# Design review: a nanobody against an Hpt domain-containing protein

The binder covers a helical surface of the Hpt domain-containing protein from Loktanella sp. IMCC34160, where acidic side chains and arginines accompany a hydrophobic patch that includes a tryptophan. All structures and binding outcomes here are computed, not measured.

Target sequence: MPPPPVTRLSPVESLRIDNDLVEGLYADLGREAADLVVCRALEDLANRMNRIEAEHRACAFDLVQKEARRIMAVAQQIGLTEIANAASAVRHCAQAGQTIATVATLARLRRLNDRAMTEIWAGRDAAP

Starting nanobody: QVQLQESGGGLVQAGGSLRLSCAASGRDSDLIFMGWFRQAPGKEREFVTAISPGGILKNYADSVKGRFTISRDNAKNTAYLQMNSLKPEDTAVYYCAGEKEFSGRNPGLYKYWGQGTQVTVSS

Here is the predicted structure of the unmutated complex.
């Protein structure tokens, strides 16, 4: 039974985006196709977030590292640099055997992932 | 073009449950964002919930969060709205809506609409 995290309170997270990459994606594909690419990537990230958490609960730390690399690649595809960096931190901590740090970085990755899912909907409400 | 067909509306007692269905058909109907809006008499059409084409990304109005669940069966190309713990305030015509782009809570962002199905919650 894994120990509960001792520091699960998080600060307000700023979600950084590679705006040049995102603008290029929309310019190249048009809104409908680019939205589909972004949607598919976000759905993939949501599934992979569930998977990496399940792998961690199962103590499958090699799989945690592999999944973190996949999350990095998907996040980078759509300019979610903060998620890519958080996934890199998970991979590094798991590779180094840093059990407490792996839990903390995984929790941060979950928060950023959930925020991305929420913020994409908010952006489409056309609020100033 | 995409066509949307709602079903499952009816009369239910407060605290009860209903499940609405929205079957999508037509070109690219498996690639649309699907949502539910509702309109009570004398009120503007309001957002209830939406779901991504893959069935994973979901968005709920605060007034229904925790009581309503949207889901999608892509093999049947059908979205479902499970409505639990219904209140008289949920009484409205419920409309299924669809759009190929990421769409938010504004009904003007949705191109495709069903005919509406009446939900009446009695006290």
């Amino acid at each position: 039974m894994p120990p509960p995290p001792v520091t699960r309170l998080s600060p307000v997270e700023s979600l950084r985006i590679d705006n040049d990459l995102v603008e290029g994606l929309y310019a190249d594909l048009g809104r409908e196709a680019a939205d589909l690419v972004v949607c598919r990537a976000l759905e993939d990230l949501a599934n992979r977030m569930n998977r990496i958490e399940a792998e961690h609960r199962a103590c499958a730390f090699d799989l945690v590292q592999k999944e973190a690399r996949r999350i990095m690649a998907v996040a980078q595809q759509i300019g979610l640099t903060e998620i890519a960096n958080a996934a890199s931190a998970v991979r590094h901590c798991a590779q180094a055997g840093q059990t407490i740090a792996t839990v903390a970085t995984l929790a941060r990755l979950r928060r950023l992932n959930d925020r991305a899912m929420t913020e994409i909907w908010a952006g489409r409400d056309a609020a100033p | 073009q995409v066509q949307l067909q709602e079903s499952g509306g009816g009369l239910v007692q407060a605290g009860g449950s209903l499940r609405l269905s929205c079957a999508a058909s037509g070109r690219d109907s498996d690639l649309i964002f699907m949502g539910w809006f509702r309109q009570a008499p004398g009120k503007e059409r309001e957002f209830v919930t939406a779901i991504s084409p893959g069935g994973i990304l979901k968005n709920y109005a605060d007034s229904v969060k925790g009581r309503f669940t949207i889901s999608r069966d892509n093999a049947k190309n059908t979205a479902y709205l499970q409505m639990n713990s219904l209140k008289p305030e949920d009484t409205a015509v419920y409309y299924c809506a669809g759009e190929k782009e990421f769409s938010g809570r504004n009904p003007g962002l949705y191109k495709y609409w069903g005919q509406g199905t009446q939900v009446t919650v009695s006290s």

Numbering runs sequentially along each chain, not by an antibody scheme. At the start, binder F33, A50, L57 and N59 gather around target W121. The CDR2 loop meets target E43, while CDR3 reaches target R31, E32, D35, R124 and D125. Each step modifies the incumbent, the best design so far.

## Step 1: G54N

Binder G54 hydrogen-bonds to target E43 through its backbone. Next to the incumbent, the G54N variant is predicted to bind far worse. No reliable pose emerges, but the turn may need glycine's backbone freedom.

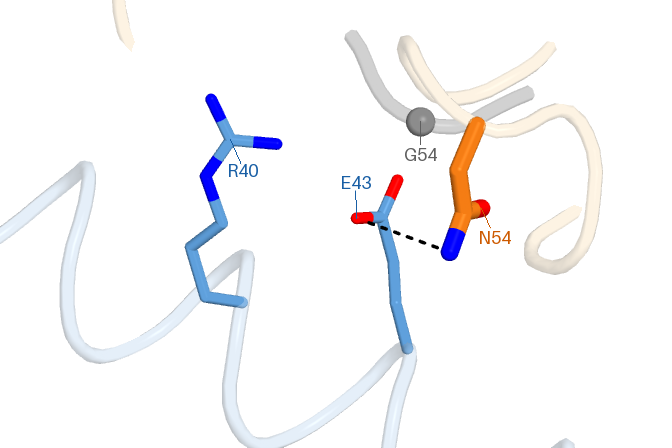
G54N beside target R40 and E43, with the old side chain gray, the new one orange and target residues blue. These views use one predicted model apiece and draw its polar contacts as dashes; only those that persist from model to model count as bonds in the text.

## Step 2: E101G/K111D

Binder E101 forms a salt bridge with target R31 but lies near the acidic E32 and D35; binder K111 makes no lasting contact. The binder carrying E101G/K111D shows about the same predicted affinity as the incumbent, which stays. G101 only grazes target R31 and D35, and binder L109 gains contact with target R124. Relief from repulsion may offset the lost bridge.

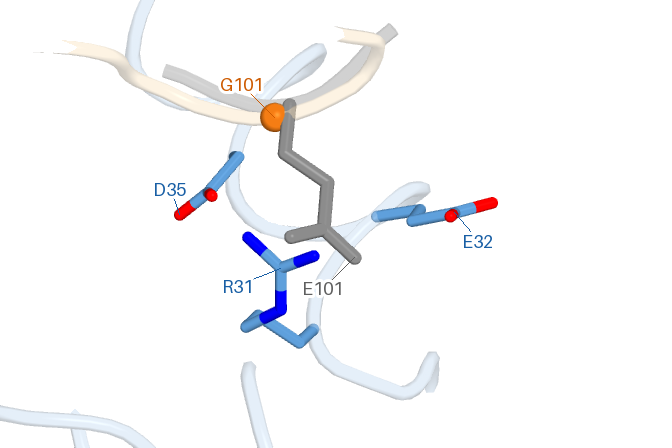
E101G with target R31, E32 and D35.

## Step 3: I56S

Binder I56 rests against target E43. According to the structural model, I56S decreases binding. The variant's placement is uncertain; serine probably offers too little nonpolar surface to cover the glutamate's carbon chain.

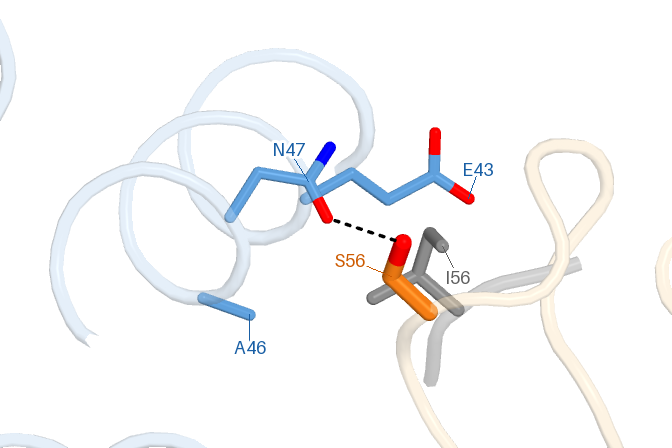
I56S with target E43, A46 and N47.

## Step 4: L31K/R105G

Binder L31 brushes target R40, while binder R105 lies against target D125 and hydrogen-bonds to it through the backbone. Once L31K/R105G is introduced, the nanobody becomes a weaker binder in the model, with no dependable pose. Lysine could repel target R40, or glycine could loosen CDR3.

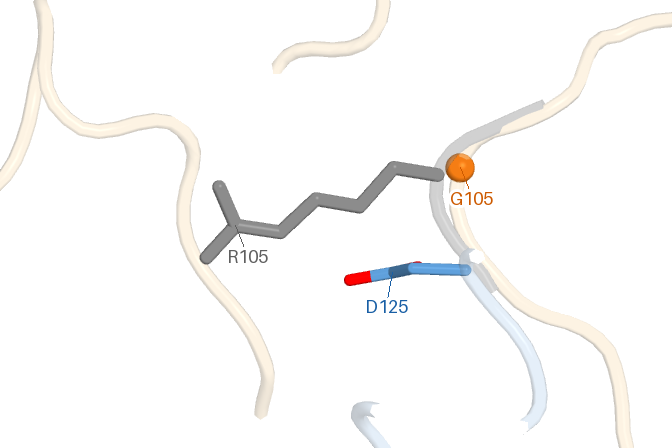
R105G with target D125.

## Step 5: G54H

This change puts a ring on binder G54, whose backbone bonds to target E43. With G54H in the binder, predicted affinity falls, and the pose is unresolved. Histidine costs less than the smaller asparagine, suggesting that losing glycine matters more than bulk alone.

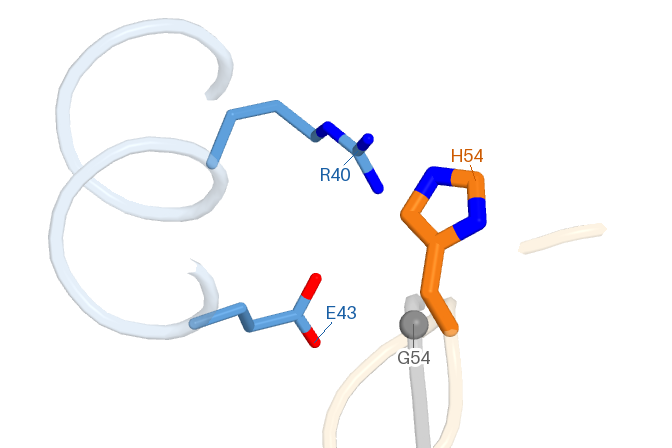
G54H with target R40 and E43.

## Step 6: S52R/S103N

Binder S52 hydrogen-bonds to target E43, and binder S103 skims target W121 and R124. S52R/S103N likely makes the nanobody a far looser binder than the incumbent, according to the prediction. No clear pose results. Arginine complements the glutamate's charge but may not fit in serine's space.

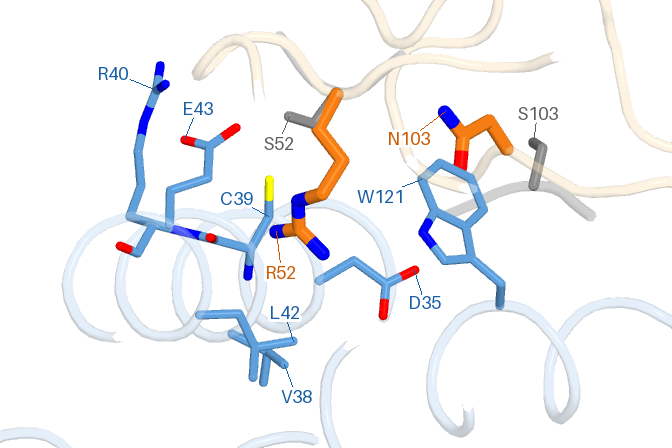
S52R/S103N laid onto the earlier pose, near target C39, E43 and W121.

## Step 7: K58Y/E101Y

Binder K58 lightly touches target W121, and binder E101 pairs with target R31. Next to the incumbent, the K58Y/E101Y variant is predicted to bind far worse. Its contacts cannot be trusted. Since step 2 tolerates losing the glutamate, the added bulk of either tyrosine is a plausible cause.

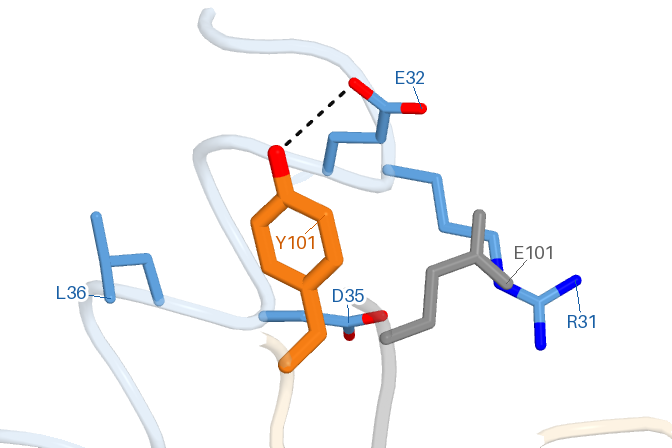
E101Y with target R31, E32, D35 and L36.

## Step 8: S52P/G104S

Binder S52 bonds to target E43, while binder G104 sits at the fringe of target W121, R124 and D125. Compared with the incumbent, S52P/G104S shows a large loss of computed affinity, with no settled pose. Proline removes the bonding hydroxyl, and either change could restrict its loop.

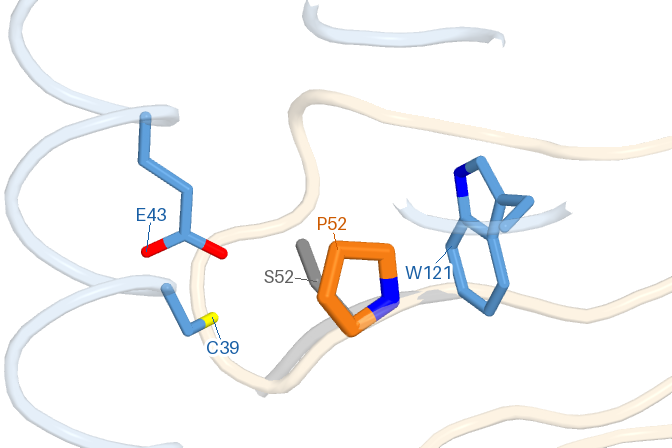
S52P laid onto the earlier pose, with target C39, E43 and W121.

## Step 9: P53Q/G54N

Binder P53 grazes target C39 and E43, next to the backbone bond from binder G54. According to the structural model, P53Q/G54N sharply decreases binding. The pose is uncertain. G54N is similarly damaging alone, so this says little about P53Q except that it brings no rescue.

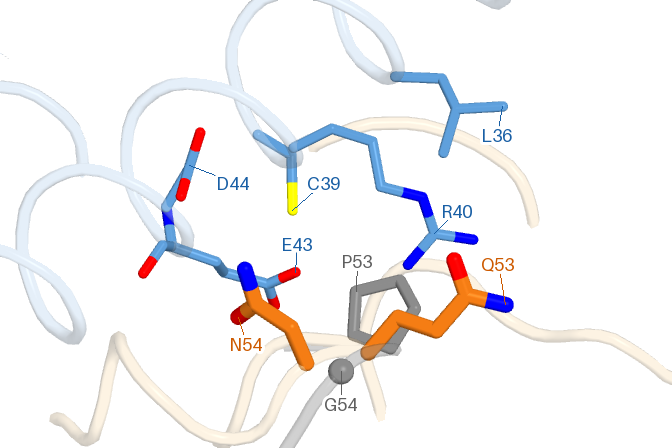
P53Q/G54N laid onto the earlier pose, near target C39, R40 and E43.

## Step 10: E101Y/S103P

Binder E101 bridges to target R31, and binder S103 has marginal contact with target W121 and R124. Once E101Y/S103P is introduced, predicted binding weakens, and no credible pose remains. Both variants with Y101 lose ground, hinting that tyrosine suits this charged patch poorly, though neither isolates it.

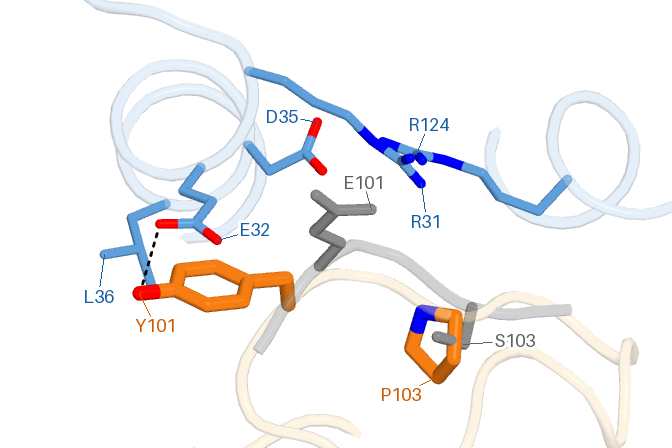
E101Y/S103P near target R31, E32, D35 and R124.

## Step 11: S52Y/G55H

Binder S52 hydrogen-bonds to target E43, which binder G55 only brushes. When S52Y/G55H goes into the binder, computed affinity falls. The arrangement is unclear, but the new rings may crowd a turn built from small residues.

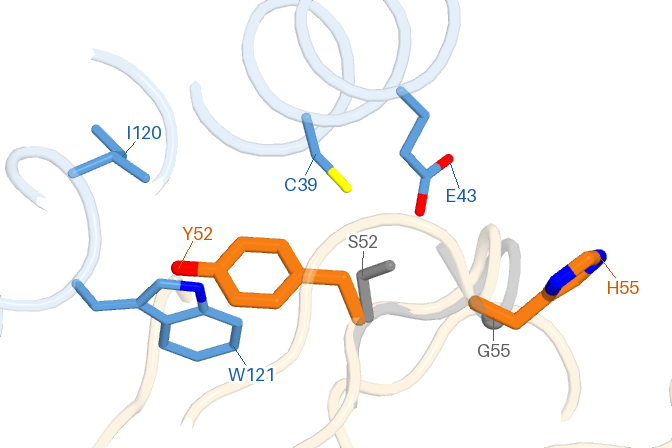
S52Y/G55H laid onto the earlier pose, with target C39, E43, I120 and W121.

## Step 12: E101R/F102I

Binder E101 pairs with target R31 close to the acidic E32 and D35. Binder F102 makes a backbone hydrogen bond to target D35 and also contacts C39, I120, W121 and R124. E101R/F102I is predicted to make the nanobody a far tighter binder, and this variant becomes the incumbent.

R101 forms a salt bridge with target D35, although it now sits near the like charges of target R31 and R124. I102 keeps the backbone bond to target D35, adds one to R124, and rests against D35 and I120. Binder L109 also meets target R124. Turning repulsion from D35 into attraction plausibly helps, and the smaller isoleucine may let the backbone settle closer. The step does not separate these effects.

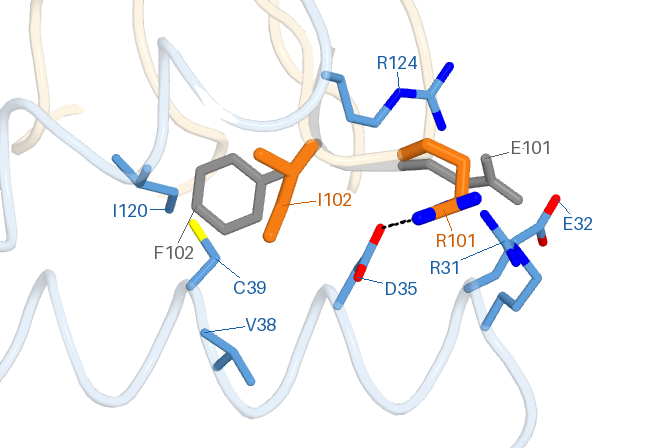
E101R/F102I near target R31, E32, D35, I120 and R124.

## Step 13: S52F

In the new incumbent, binder S52 both touches and hydrogen-bonds to target E43. The S52F variant is predicted to bind far worse and has no reliable pose. This change isolates the position and suggests that serine's hydroxyl, its small size or both are needed.

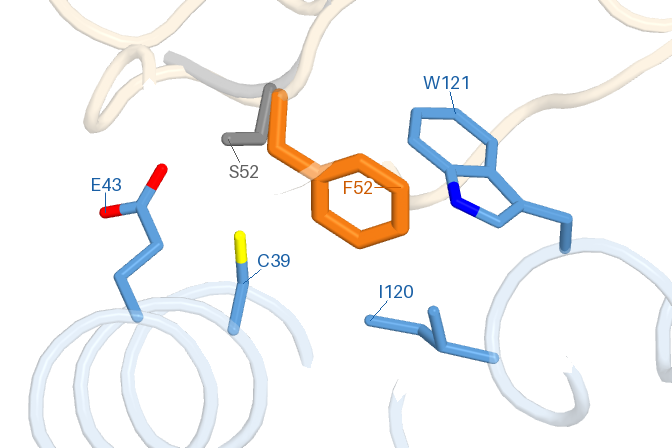
S52F laid onto the earlier pose, with target C39, E43, I120 and W121.

## Step 14: S52H/R105S

Binder S52 bonds to target E43, and binder R105 has a backbone bond to target D125. Against the incumbent, S52H/R105S shows a large loss of predicted affinity. Its contacts are undetermined. Histidine can donate a hydrogen bond but probably cannot match serine's geometry; R105S may also contribute.

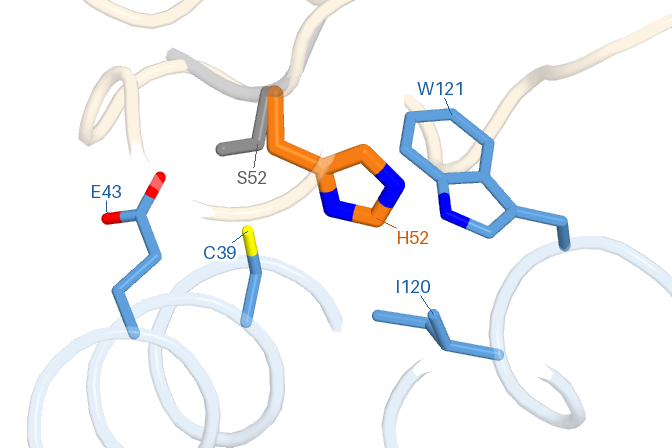
S52H laid onto the earlier pose, with target C39, E43, I120 and W121.

## Step 15: I56N

Binder I56 now lies against target N47 as well as E43. According to the structural model, I56N greatly decreases binding, leaving no convincing pose. Asparagine is close to isoleucine in size, so nonpolar character or branching probably matters.

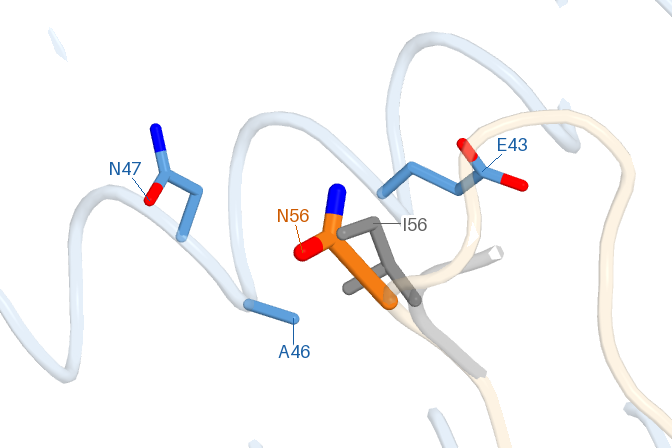
I56N with target E43, A46 and N47.

## Step 16: I56V

This change trims a carbon from binder I56, which spans target E43 and N47. Once I56V is introduced, the nanobody becomes a weaker binder in the model. V56 touches only E43, the pose shifts, and binder R101 loses its packing and salt bridge with target D35. Isoleucine's full reach apparently helps position the rest of the interface.

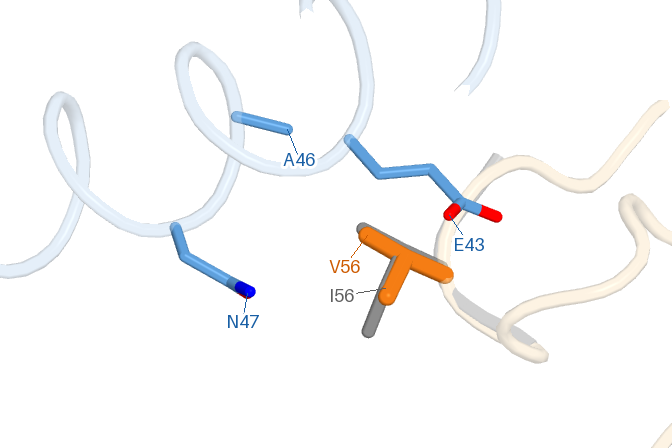
I56V with target E43, A46 and N47.

## Step 17: L31I

Binder L31, in CDR1, leans on target L36 in the incumbent. With L31I in the binder, predicted affinity falls. I31 merely grazes target R40, and binder R101 loses its packing against target D35. Branching nearer the backbone may keep the side chain from reaching target L36.

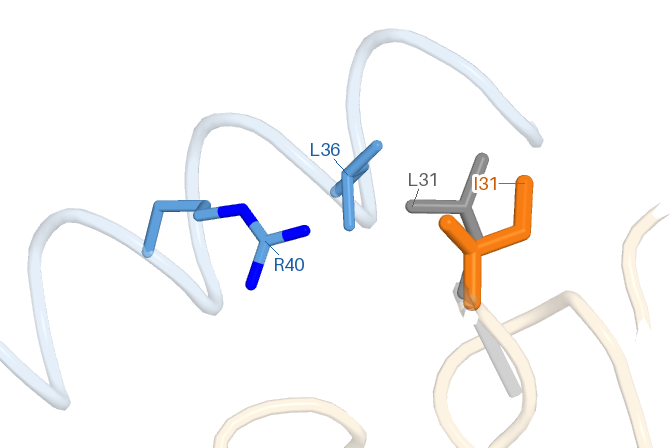
L31I with target L36 and R40.

## Step 18: N106R

Binder N106, in CDR3, makes a backbone hydrogen bond to target D125. N106R is expected to make the nanobody a tighter binder than the incumbent, and the change is kept.

R106 forms a salt bridge with target D125, the likely source of the gain. Binder I32 picks up target D35 and L36, and binder F33 picks up target I120. In exchange, binder L57 loses contact with target W121, and binder R105 loses its backbone bond to D125.

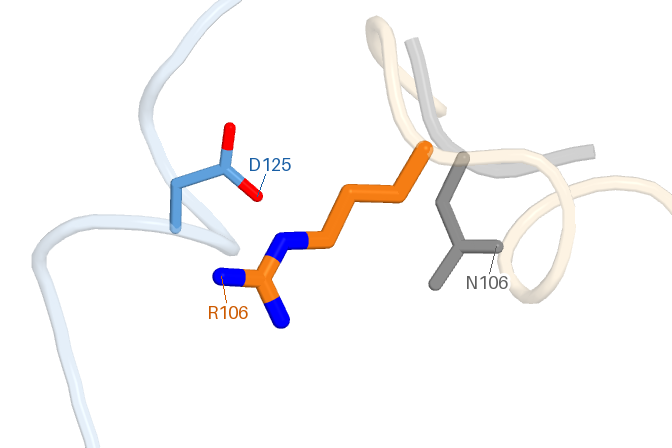
N106R with target D125.

## The resulting design: E101R/F102I/N106R

The best design overall carries E101R/F102I/N106R. It is predicted to bind far better than the start, and its interface is modelled with confidence.

Final sequence: QVQLQESGGGLVQAGGSLRLSCAASGRDSDLIFMGWFRQAPGKEREFVTAISPGGILKNYADSVKGRFTISRDNAKNTAYLQMNSLKPEDTAVYYCAGEKRISGRRPGLYKYWGQGTQVTVSS

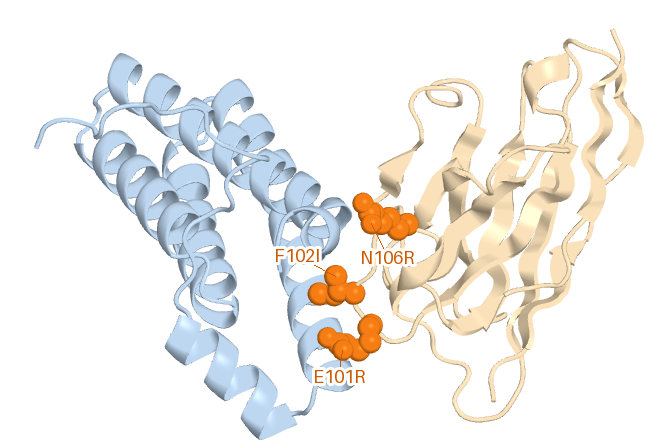
The final complex, with the target pale blue, the binder pale orange and the side chains of E101R/F102I/N106R as orange spheres.

## What this target wants

The predictions favor a compact CDR2 turn at target E43, held by hydrogen bonds from binder S52 and the backbones of G54 and G55, with a full-length isoleucine at 56 reaching target N47. Binder F33, A50 and N59 cover target W121, and binder L57 meets target L42 and M117, though no step tests these positions.

In CDR3, the predictions favor arginines facing the target's aspartates: R101 at D35, together with the aliphatic I102, and R106 at D125. Positive charge seems to need room, since the variant with arginine at 52 fares poorly despite the nearby glutamate.

They argue against replacing binder S52 or G54, shortening I56 or making it polar, and, less certainly, putting tyrosine at 101. Even the conservative I56V and L31I cost predicted affinity, and both disturb the contact between binder R101 and target D35 from another loop.